Designing a nanobody against a Cytophagales plasmid stabilization protein

The target, a plasmid stabilization protein from Cytophagales or possibly one domain of it: MKIQSHGSFERDLKKLPDAVLDEIEKIYVAIEEAQSLNDLTYSVRKMEGNKKLKAFRLRLGENSDYRIGFYLEGDTVVLSRILNRKDIYKKFPPKK

The starting binder, a 125-residue nanobody: QVQLVESGGGSVQAGGSLRLSCAASGSVSSLRTMGWFRQAPGKEREGVAALLKFFELTYYADSVKGRFTVSLDNAKNTVYLQMNSLKPEDTALYYCAANRRNRNYNPLGLDWDYWGQGTQVTVSA

Folding the sequences together gives this model.
């Protein structure tokens, strides 16, 4: 699948420890190699709310406190946020 | 294991531009971050700009934001520093630096694995 990122995701990345950045690099490679979300070995959950938004949450590694919030647009994964568990529930997807 | 070679330094009048280059050689696939530092006479070495190689994310000191741009040519293993709107205060010896995959939480901090020898930038009034 293809990858794009929002400016918000890039800003979130700048705050992260190296160990978390290492896991995100692995996730980039996994997404690029995957044909669909079902090919991912990561825990992925579809977010409820706006039915027109294909919003998802991915857990980094086993027992990680970090989550990636993203959208699926065709074959493209659009990375929106990378936050801890509590903050991702509050901030993703954005309410409007 | 990794050698860094800076080039592109020189003398320029205030308001001018220069582009520094840093070519990395050796075990370059192990590098995570590359950056630029500077040291003016009688001052401490300070971080100027850094680039997180995989994501191509950039970090800048406040004193250079909007004037300096760090970029990567991944095919050449070369990082650039485009310096625009140069000021006399930018006069310094500019160093390239690189880190392997380590836990450097401060990308403009001074804890780096590899250093170049530096290239002089002189900005006259």
């Amino acid at each position: 699948m293809k990858i794009q990122s929002h400016g918000s995701f890039e800003r979130d990345l700048k705050k992260l420890p190296d160990a978390v950045l290492d896991e995100i690099e692995k996730i980039y490679v996994a997404i690029e190699e995957a044909q669909s979300l079902n090919d991912l070995t990561y825990s992925v959950r579809k977010m409820e709310g706006n039915k027109k938004l294909k919003a998802f949450r991915l857990r980094l590694g086993e027992n990680s406190d970090y989550r990636i919030g993203f959208y699926l647009e065709g074959d493209t994964v659009v990375l929106s946020r990378i936050l801890n568990r509590k903050d991702i529930y509050k901030k993703f997807p954005p309410k409007k | 294991q990794v050698q860094l070679v800076e080039s592109g330094g020189g003398s320029v009048q205030a308001g001018g531009s220069l582009r520094l280059s840093c070519a990395a050689s050796g075990s370059v696939s192990s590098l995570r971050t590359m950056g630029w530092f500077r040291q003016a006479p009688g001052k401490e070495r300070e971080g100027v700009a850094a680039l997180l190689k995989f994501f191509e994310l950039t970090y800048y000191a406040d004193s250079v934001k909007g004037r300096f741009t760090v970029s990567l040519d991944n095919a050449k293993n070369t990082v650039y520093l485009q310096m625009n709107s140069l000021k006399p205060e930018d006069t310094a010896l500019y160093y390239c630096a690189a880190n392997r995959r380590n836990r450097n939480y401060n990308p403009l901090g001074l804890d780096w694995d590899y250093w170049g020898q530096g290239t002089q930038v002189t900005v006259s009034a």

The site is a mostly helical stretch of the target. It offers acidic residues (Glu10, Asp18, Asp22, Glu25), lysines (Lys14, Lys15) and nonpolar or aromatic surface (Leu13, Leu21, Ile24, Tyr28), with Leu16 and Pro17 in a loop. The nanobody meets it through its three binding loops, CDR1, CDR2 and CDR3. Numbering runs sequentially along each chain and follows no antibody scheme. All structures here are computed models, and all outcomes are predictions drawn from them rather than measurements.

1. Problem: How does the binder's CDR3 substitution Arg103→Asn compare with the starting design? Solution: It ranks better and becomes the current lead. Arg103 hydrogen-bonds through its backbone to the target's Asp18, whereas Asn103 makes no lasting contact. The gain may come from its neighbours: Asn102 now rests against the target's Leu21, and Asn104 hydrogen-bonds to the backbone of the target's Leu16.

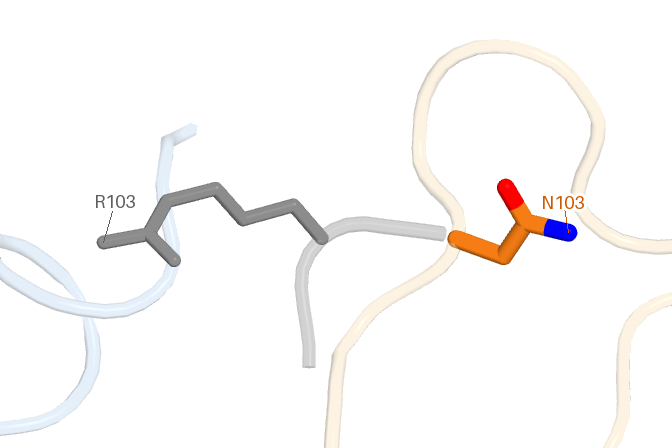
Arg103→Asn, with the old binder laid onto the new pose, the old side chain gray and the new one orange; target residues, blue in these close-ups, are too distant to appear here. In every panel, a dashed line is a polar contact in that particular model; a bond that most other predictions lack is treated as absent in the text.

2. Problem: What does Phe54→Tyr do in the binder's CDR2? Solution: The modelled interaction gets weaker, and Phe54 stays. Phenylalanine lies against the target's Glu25 and Tyr28, but tyrosine keeps only Glu25. The binder's Arg32 also loses its salt bridge to the target's Asp22. The added hydroxyl may fit poorly where a plain ring sits comfortably.

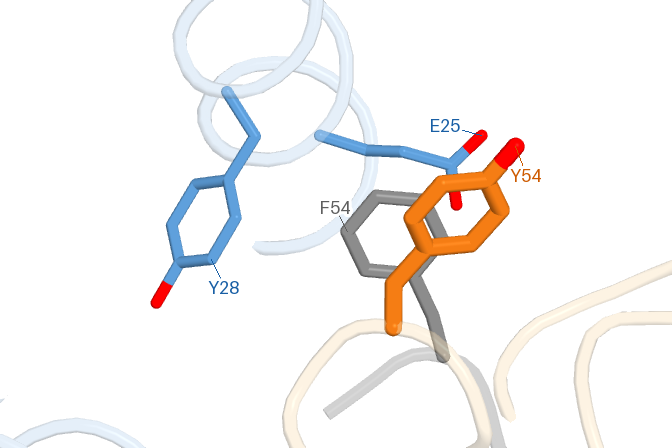
Phe54→Tyr beside the target's Glu25 and Tyr28.

3. Problem: What happens when the binder takes Arg32→Asp in CDR1 together with Phe54→Lys? Solution: The mutant ranks far worse and is dropped. In the current lead, Arg32 forms salt bridges with the target's Asp18, Asp22 and Glu25, while Phe54 covers Glu25 and Tyr28. The mutant cannot be placed reliably on the target. Charge repulsion at 32 and lost packing at 54 are both plausible, but their effects cannot be separated.

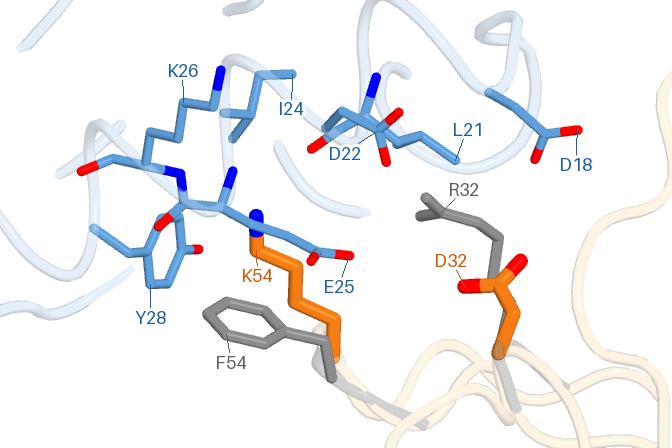
Arg32→Asp and Phe54→Lys laid onto the earlier design's pose, near target residues including Asp18, Asp22, Glu25 and Tyr28.

4. Problem: How does Leu57→Phe fare in the binder's CDR2? Solution: It is predicted to diminish binding, so the current lead stands. Leucine touches the target's Glu10, Leu13 and Lys14. Phenylalanine loses Lys14, and the backbone hydrogen bond from the binder's Thr58 to that lysine also goes. The bulkier ring probably nudges the loop away.

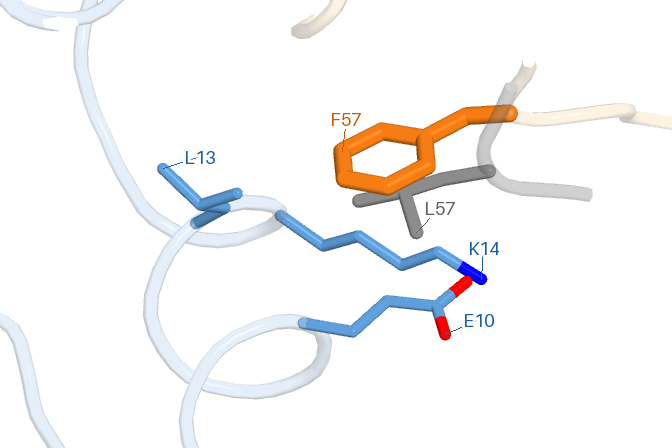
Leu57→Phe beside the target's Glu10, Leu13 and Lys14.

5. Problem: And Leu57→Val, at the same binder position? Solution: This mutant ranks better and takes over as the current lead. Valine keeps the target's Glu10 and Lys14 while releasing Leu13. The binder's Arg32 gains contact with the target's Leu21, and Arg101 forms salt bridges to Asp22 and Glu25, although the Asn102 and Asn104 contacts gained in the first mutant disappear. A smaller side chain may let the binder settle closer to the acidic patch.

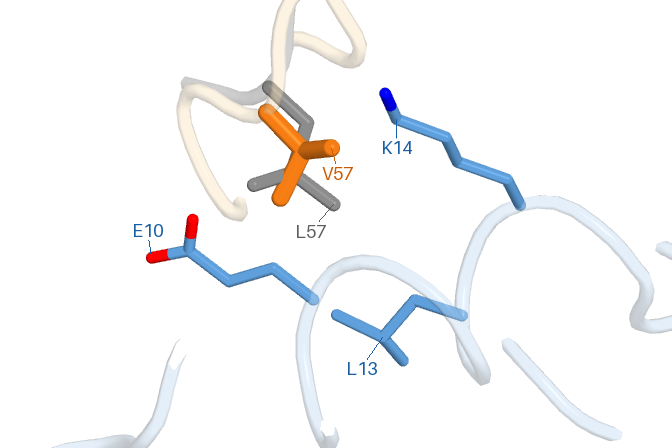
Leu57→Val beside the target's Glu10, Leu13 and Lys14.

6. Problem: What follows from Phe54→Val in the binder? Solution: The modelled interaction gets much weaker, and the substitution is discarded. Valine still touches the target's Glu25 and Tyr28, so its partners alone do not explain the drop. Elsewhere, the binder's Arg32 loses the target's Asp18 and Leu21, and Arg101 loses Asp22, despite new contacts from Asn102 and Asn104. A short, branched side chain may support this pose poorly.

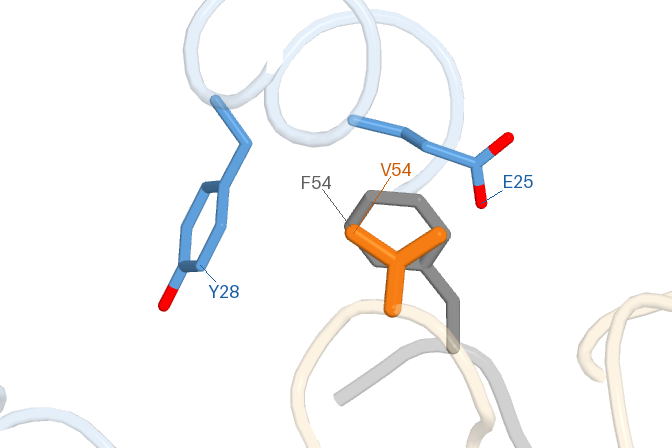
Phe54→Val beside the target's Glu25 and Tyr28.

7. Problem: Where does the binder substitution Arg32→Asn rank? Solution: Far below the current lead, which is kept. Arginine pairs with the target's Asp18, Asp22 and Glu25, hydrogen-bonds to the Asp18 backbone and leans on Leu21. Short, neutral asparagine holds none of these, and the binder's Arg101 loses its salt bridges too. A new hydrogen bond from the binder's Asn102 to Glu25 seems a poor exchange for positive charge facing an acidic patch.

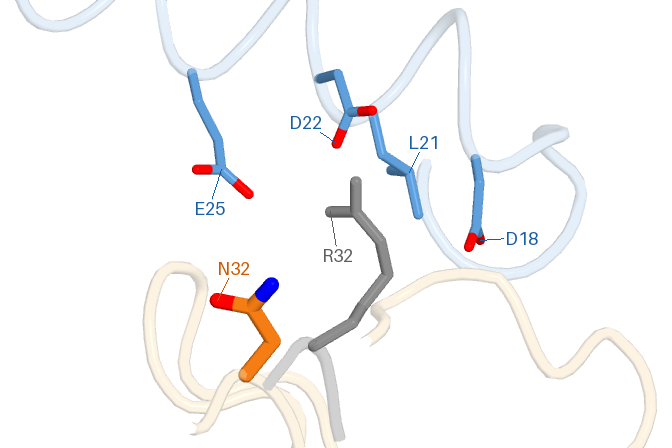
Arg32→Asn near the target's Asp18, Leu21, Asp22 and Glu25.

8. Problem: What is the effect of Phe54→Ile in the binder? Solution: It is predicted to diminish binding greatly and is not kept. Isoleucine holds the target's Glu25 but trades Tyr28 for Ile24, and the pose shifts. The binder's Phe55 leaves the target's Leu21 and picks up Phe9 and Leu79, while Arg32 loses Asp18 and Leu21. Isoleucine and valine both branch right next to the backbone, a shape that may be awkward here.

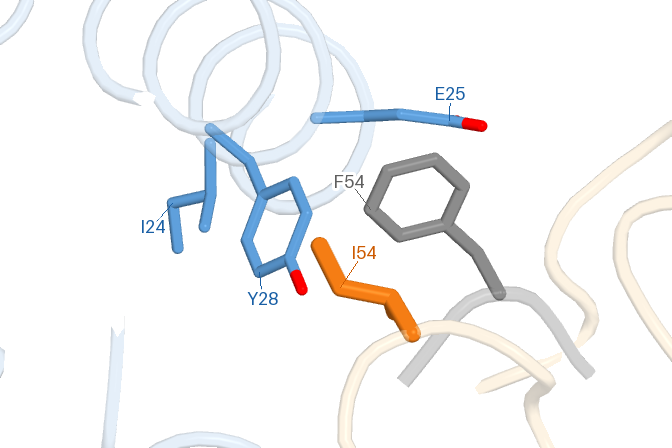
Phe54→Ile beside the target's Ile24, Glu25 and Tyr28.

9. Problem: How does the binder respond to Arg32→Lys combined with Arg101→Ser in CDR3? Solution: The pair ranks worse, leaving the current lead in place. Lysine keeps the salt bridges to the target's Asp22 and Glu25 but gives up Asp18 and Leu21. Serine only grazes Asp18, where Arg101 paired with Asp22 and Glu25. The binder's Asn102 and Asn104 gain contacts, apparently too little to compensate. This mutant alone cannot show which substitution is responsible.

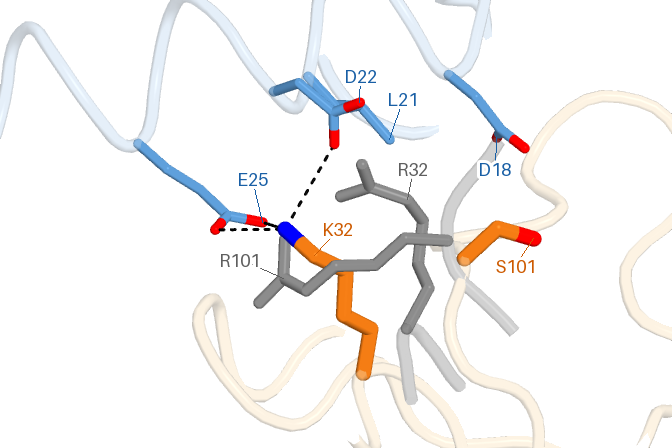
Arg32→Lys and Arg101→Ser near the target's Asp18, Leu21, Asp22 and Glu25.

10. Problem: What about the binder's Arg32→Lys by itself? Solution: The modelled interaction gets weaker, and the current lead keeps Arg32. Lysine again holds only the target's Asp22 and Glu25. The binder's Arg101, though still present, loses its salt bridges as Asn102 moves onto the target's Leu21, Asp22 and Glu25. Lysine preserves the charge, but arginine's broad tip can probably span more of the patch.

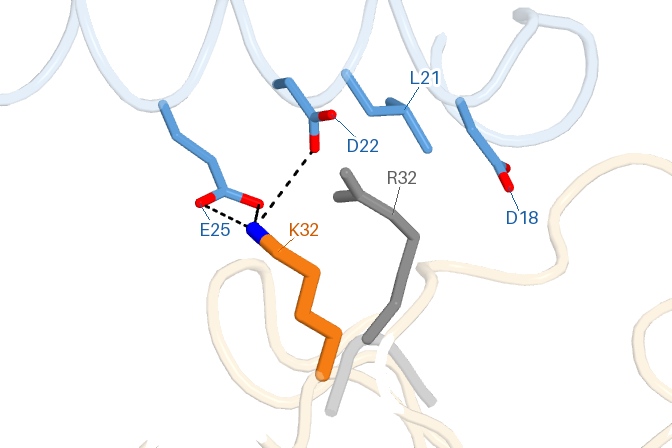
Arg32→Lys near the target's Asp18, Leu21, Asp22 and Glu25.

11. Problem: How does Leu52→Gln in the binder's CDR2 turn out? Solution: It ranks far worse, so Leu52 remains. Leucine sits against the target's Leu21, which polar glutamine hardly reaches. The binder's Arg32 loses the target's Asp18 and Leu21, and Val57 loses Glu10, while Asn102 and Asn104 gain contacts. The leucine pairing may be a hydrophobic support for the surrounding interface.

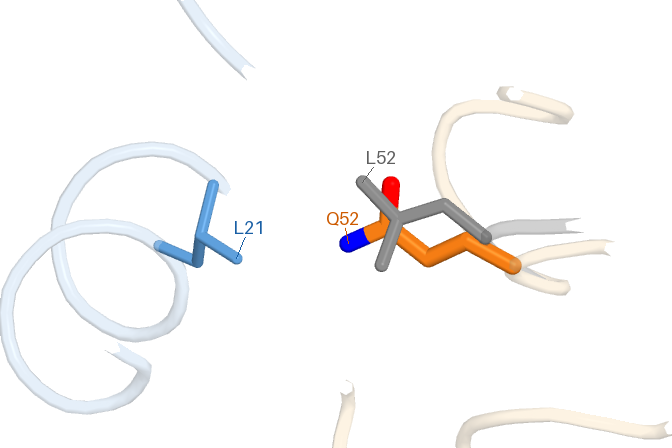
Leu52→Gln beside the target's Leu21.

12. Problem: What comes of pairing the binder's Arg32→Lys with Asn102→Tyr in CDR3? Solution: The combination is predicted to boost binding and becomes the current lead. Lys32 bridges only to the target's Asp22 and Glu25, and Arg101 again loses its salt bridges. However, where Asn102 merely brushed Asp18 and Asp22, tyrosine lies across the target's Asp18, Leu21 and Glu25, hydrogen-bonding to Glu25 and, through its backbone, to Asp18. The binder's Asn104 also bonds to the target backbone at Leu13, Lys14 and Leu16. Since Arg32→Lys alone ranks worse, the gain points to tyrosine, whose ring and hydroxyl suit this mixed surface.

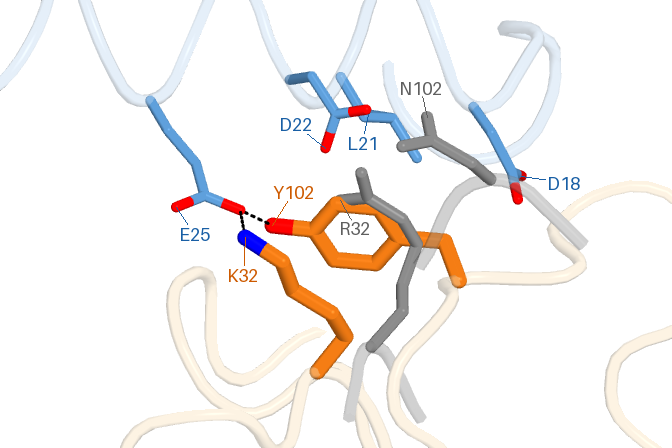
Arg32→Lys and Asn102→Tyr near the target's Asp18, Leu21, Asp22 and Glu25.

13. Problem: How does Tyr102→Arg in the binder compare? Solution: The ranking is about the same, and Tyr102 is retained. Arginine also covers the target's Asp18 and Leu21, and adds salt bridges to Asp18, Asp22 and Glu25. Meanwhile, the binder's Asn103 and Asn104 lose their backbone hydrogen bonds to Asp18, and Asn104 leaves Leu21. These gains and losses may roughly cancel.

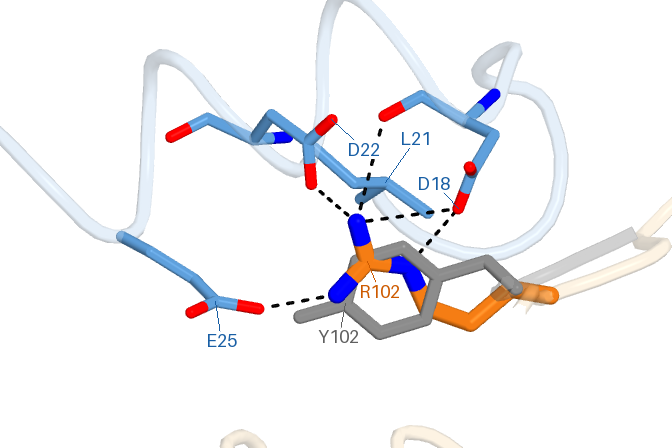
Tyr102→Arg near the target's Asp18, Leu21, Asp22 and Glu25.

14. Problem: What does Tyr102→Thr do to the binder? Solution: The modelled interaction weakens, so tyrosine stays. Threonine touches only the target's Leu21, giving up the packing and hydrogen bonds at Asp18 and Glu25. It has a hydroxyl but presumably lacks the reach of tyrosine or arginine.

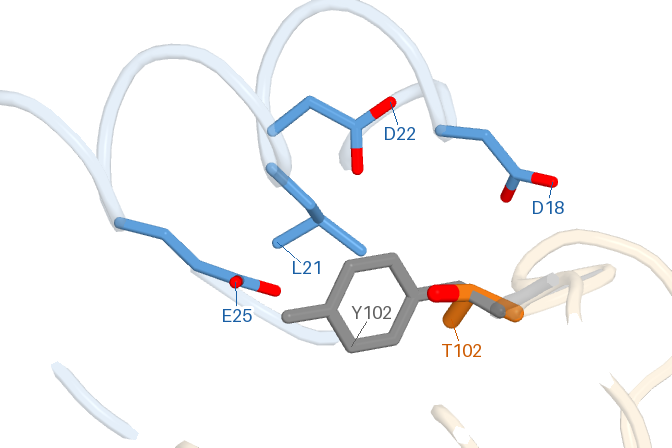
Tyr102→Thr near the target's Asp18, Leu21, Asp22 and Glu25.

15. Problem: What is the result of Lys32→Asn in the binder? Solution: The mutant ranks far worse and is set aside. The salt bridges to the target's Asp22 and Glu25 dwindle to glancing contact. Even with Tyr102 present, position 32 appears to need a long, positively charged side chain.

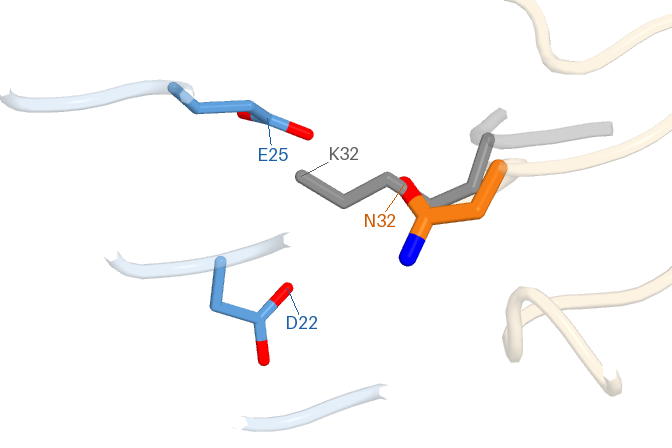
Lys32→Asn near the target's Asp22 and Glu25.

16. Problem: How does the binder fare with Phe54→Leu? Solution: Predicted binding is essentially unchanged, and the current lead keeps Phe54. Leucine preserves contact with the target's Glu25 and Tyr28. The binder's Val57 gains the target's Leu13, and Tyr102 shifts its packing from Asp18 to Asp22. A ring thus seems optional. Like phenylalanine, leucine is nonpolar and branches farther out than valine or isoleucine, although those were tested in an earlier lead.

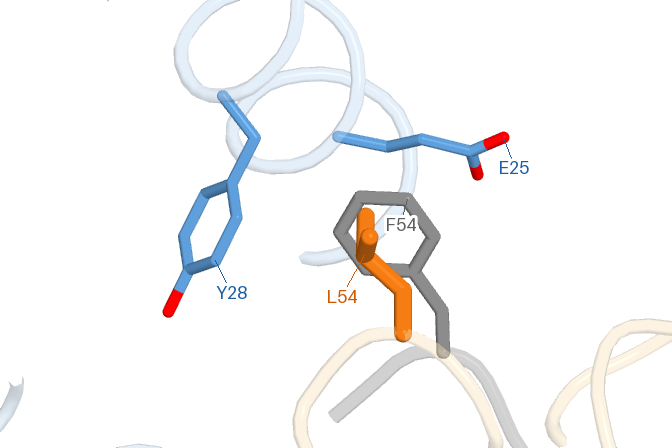
Phe54→Leu beside the target's Glu25 and Tyr28.

The best design is mutant 12, which carries Arg32→Lys, Leu57→Val, Asn102→Tyr and Arg103→Asn. It ranks far better than the starting design, and its interface is predicted with confidence.

Its sequence: QVQLVESGGGSVQAGGSLRLSCAASGSVSSLKTMGWFRQAPGKEREGVAALLKFFEVTYYADSVKGRFTVSLDNAKNTVYLQMNSLKPEDTALYYCAANRRYNNYNPLGLDWDYWGQGTQVTVSA

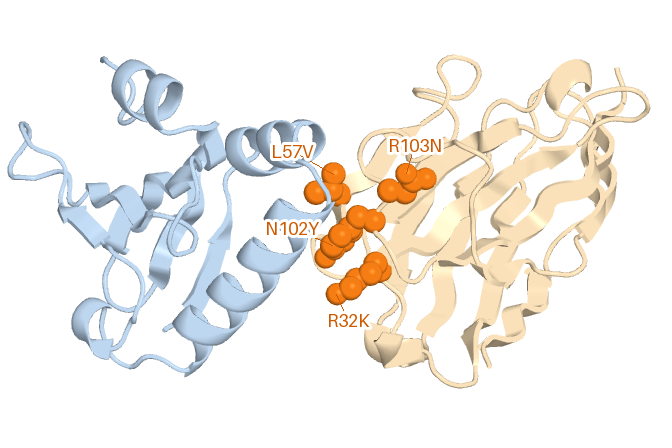
The whole final complex, with the target pale blue, the binder pale orange and the side chains that differ from the start as orange spheres.

Against the target's acidic Asp22 and Glu25, the predictions favor a long, positive side chain at binder position 32. Arginine beats lysine alongside Asn102, but lysine serves alongside Tyr102. At 102 they favor tyrosine or arginine, long enough to cover the target's Leu21 and bond with the acids around it. The neighbouring Asn103 and Asn104 hydrogen-bond to the target's Asp18, Asn104 also grips the target backbone, and Tyr105 rests on its Leu16 and Pro17.

In CDR2, the predictions favor nonpolar side chains of the right shape: leucine at 52 for the target's Leu21, phenylalanine or leucine at 54 for Glu25 and Tyr28, and compact valine at 57 for Glu10 and Lys14. The binder's Phe55 covers the target's hydrophobic stripe from Leu13 to Tyr28, and Thr58 and Tyr59 hold its Lys14, though none of these was varied. The predictions disfavor asparagine at 32, glutamine at 52, tyrosine, valine or isoleucine at 54, phenylalanine at 57, threonine at 102, and the combination of aspartate at 32 with lysine at 54.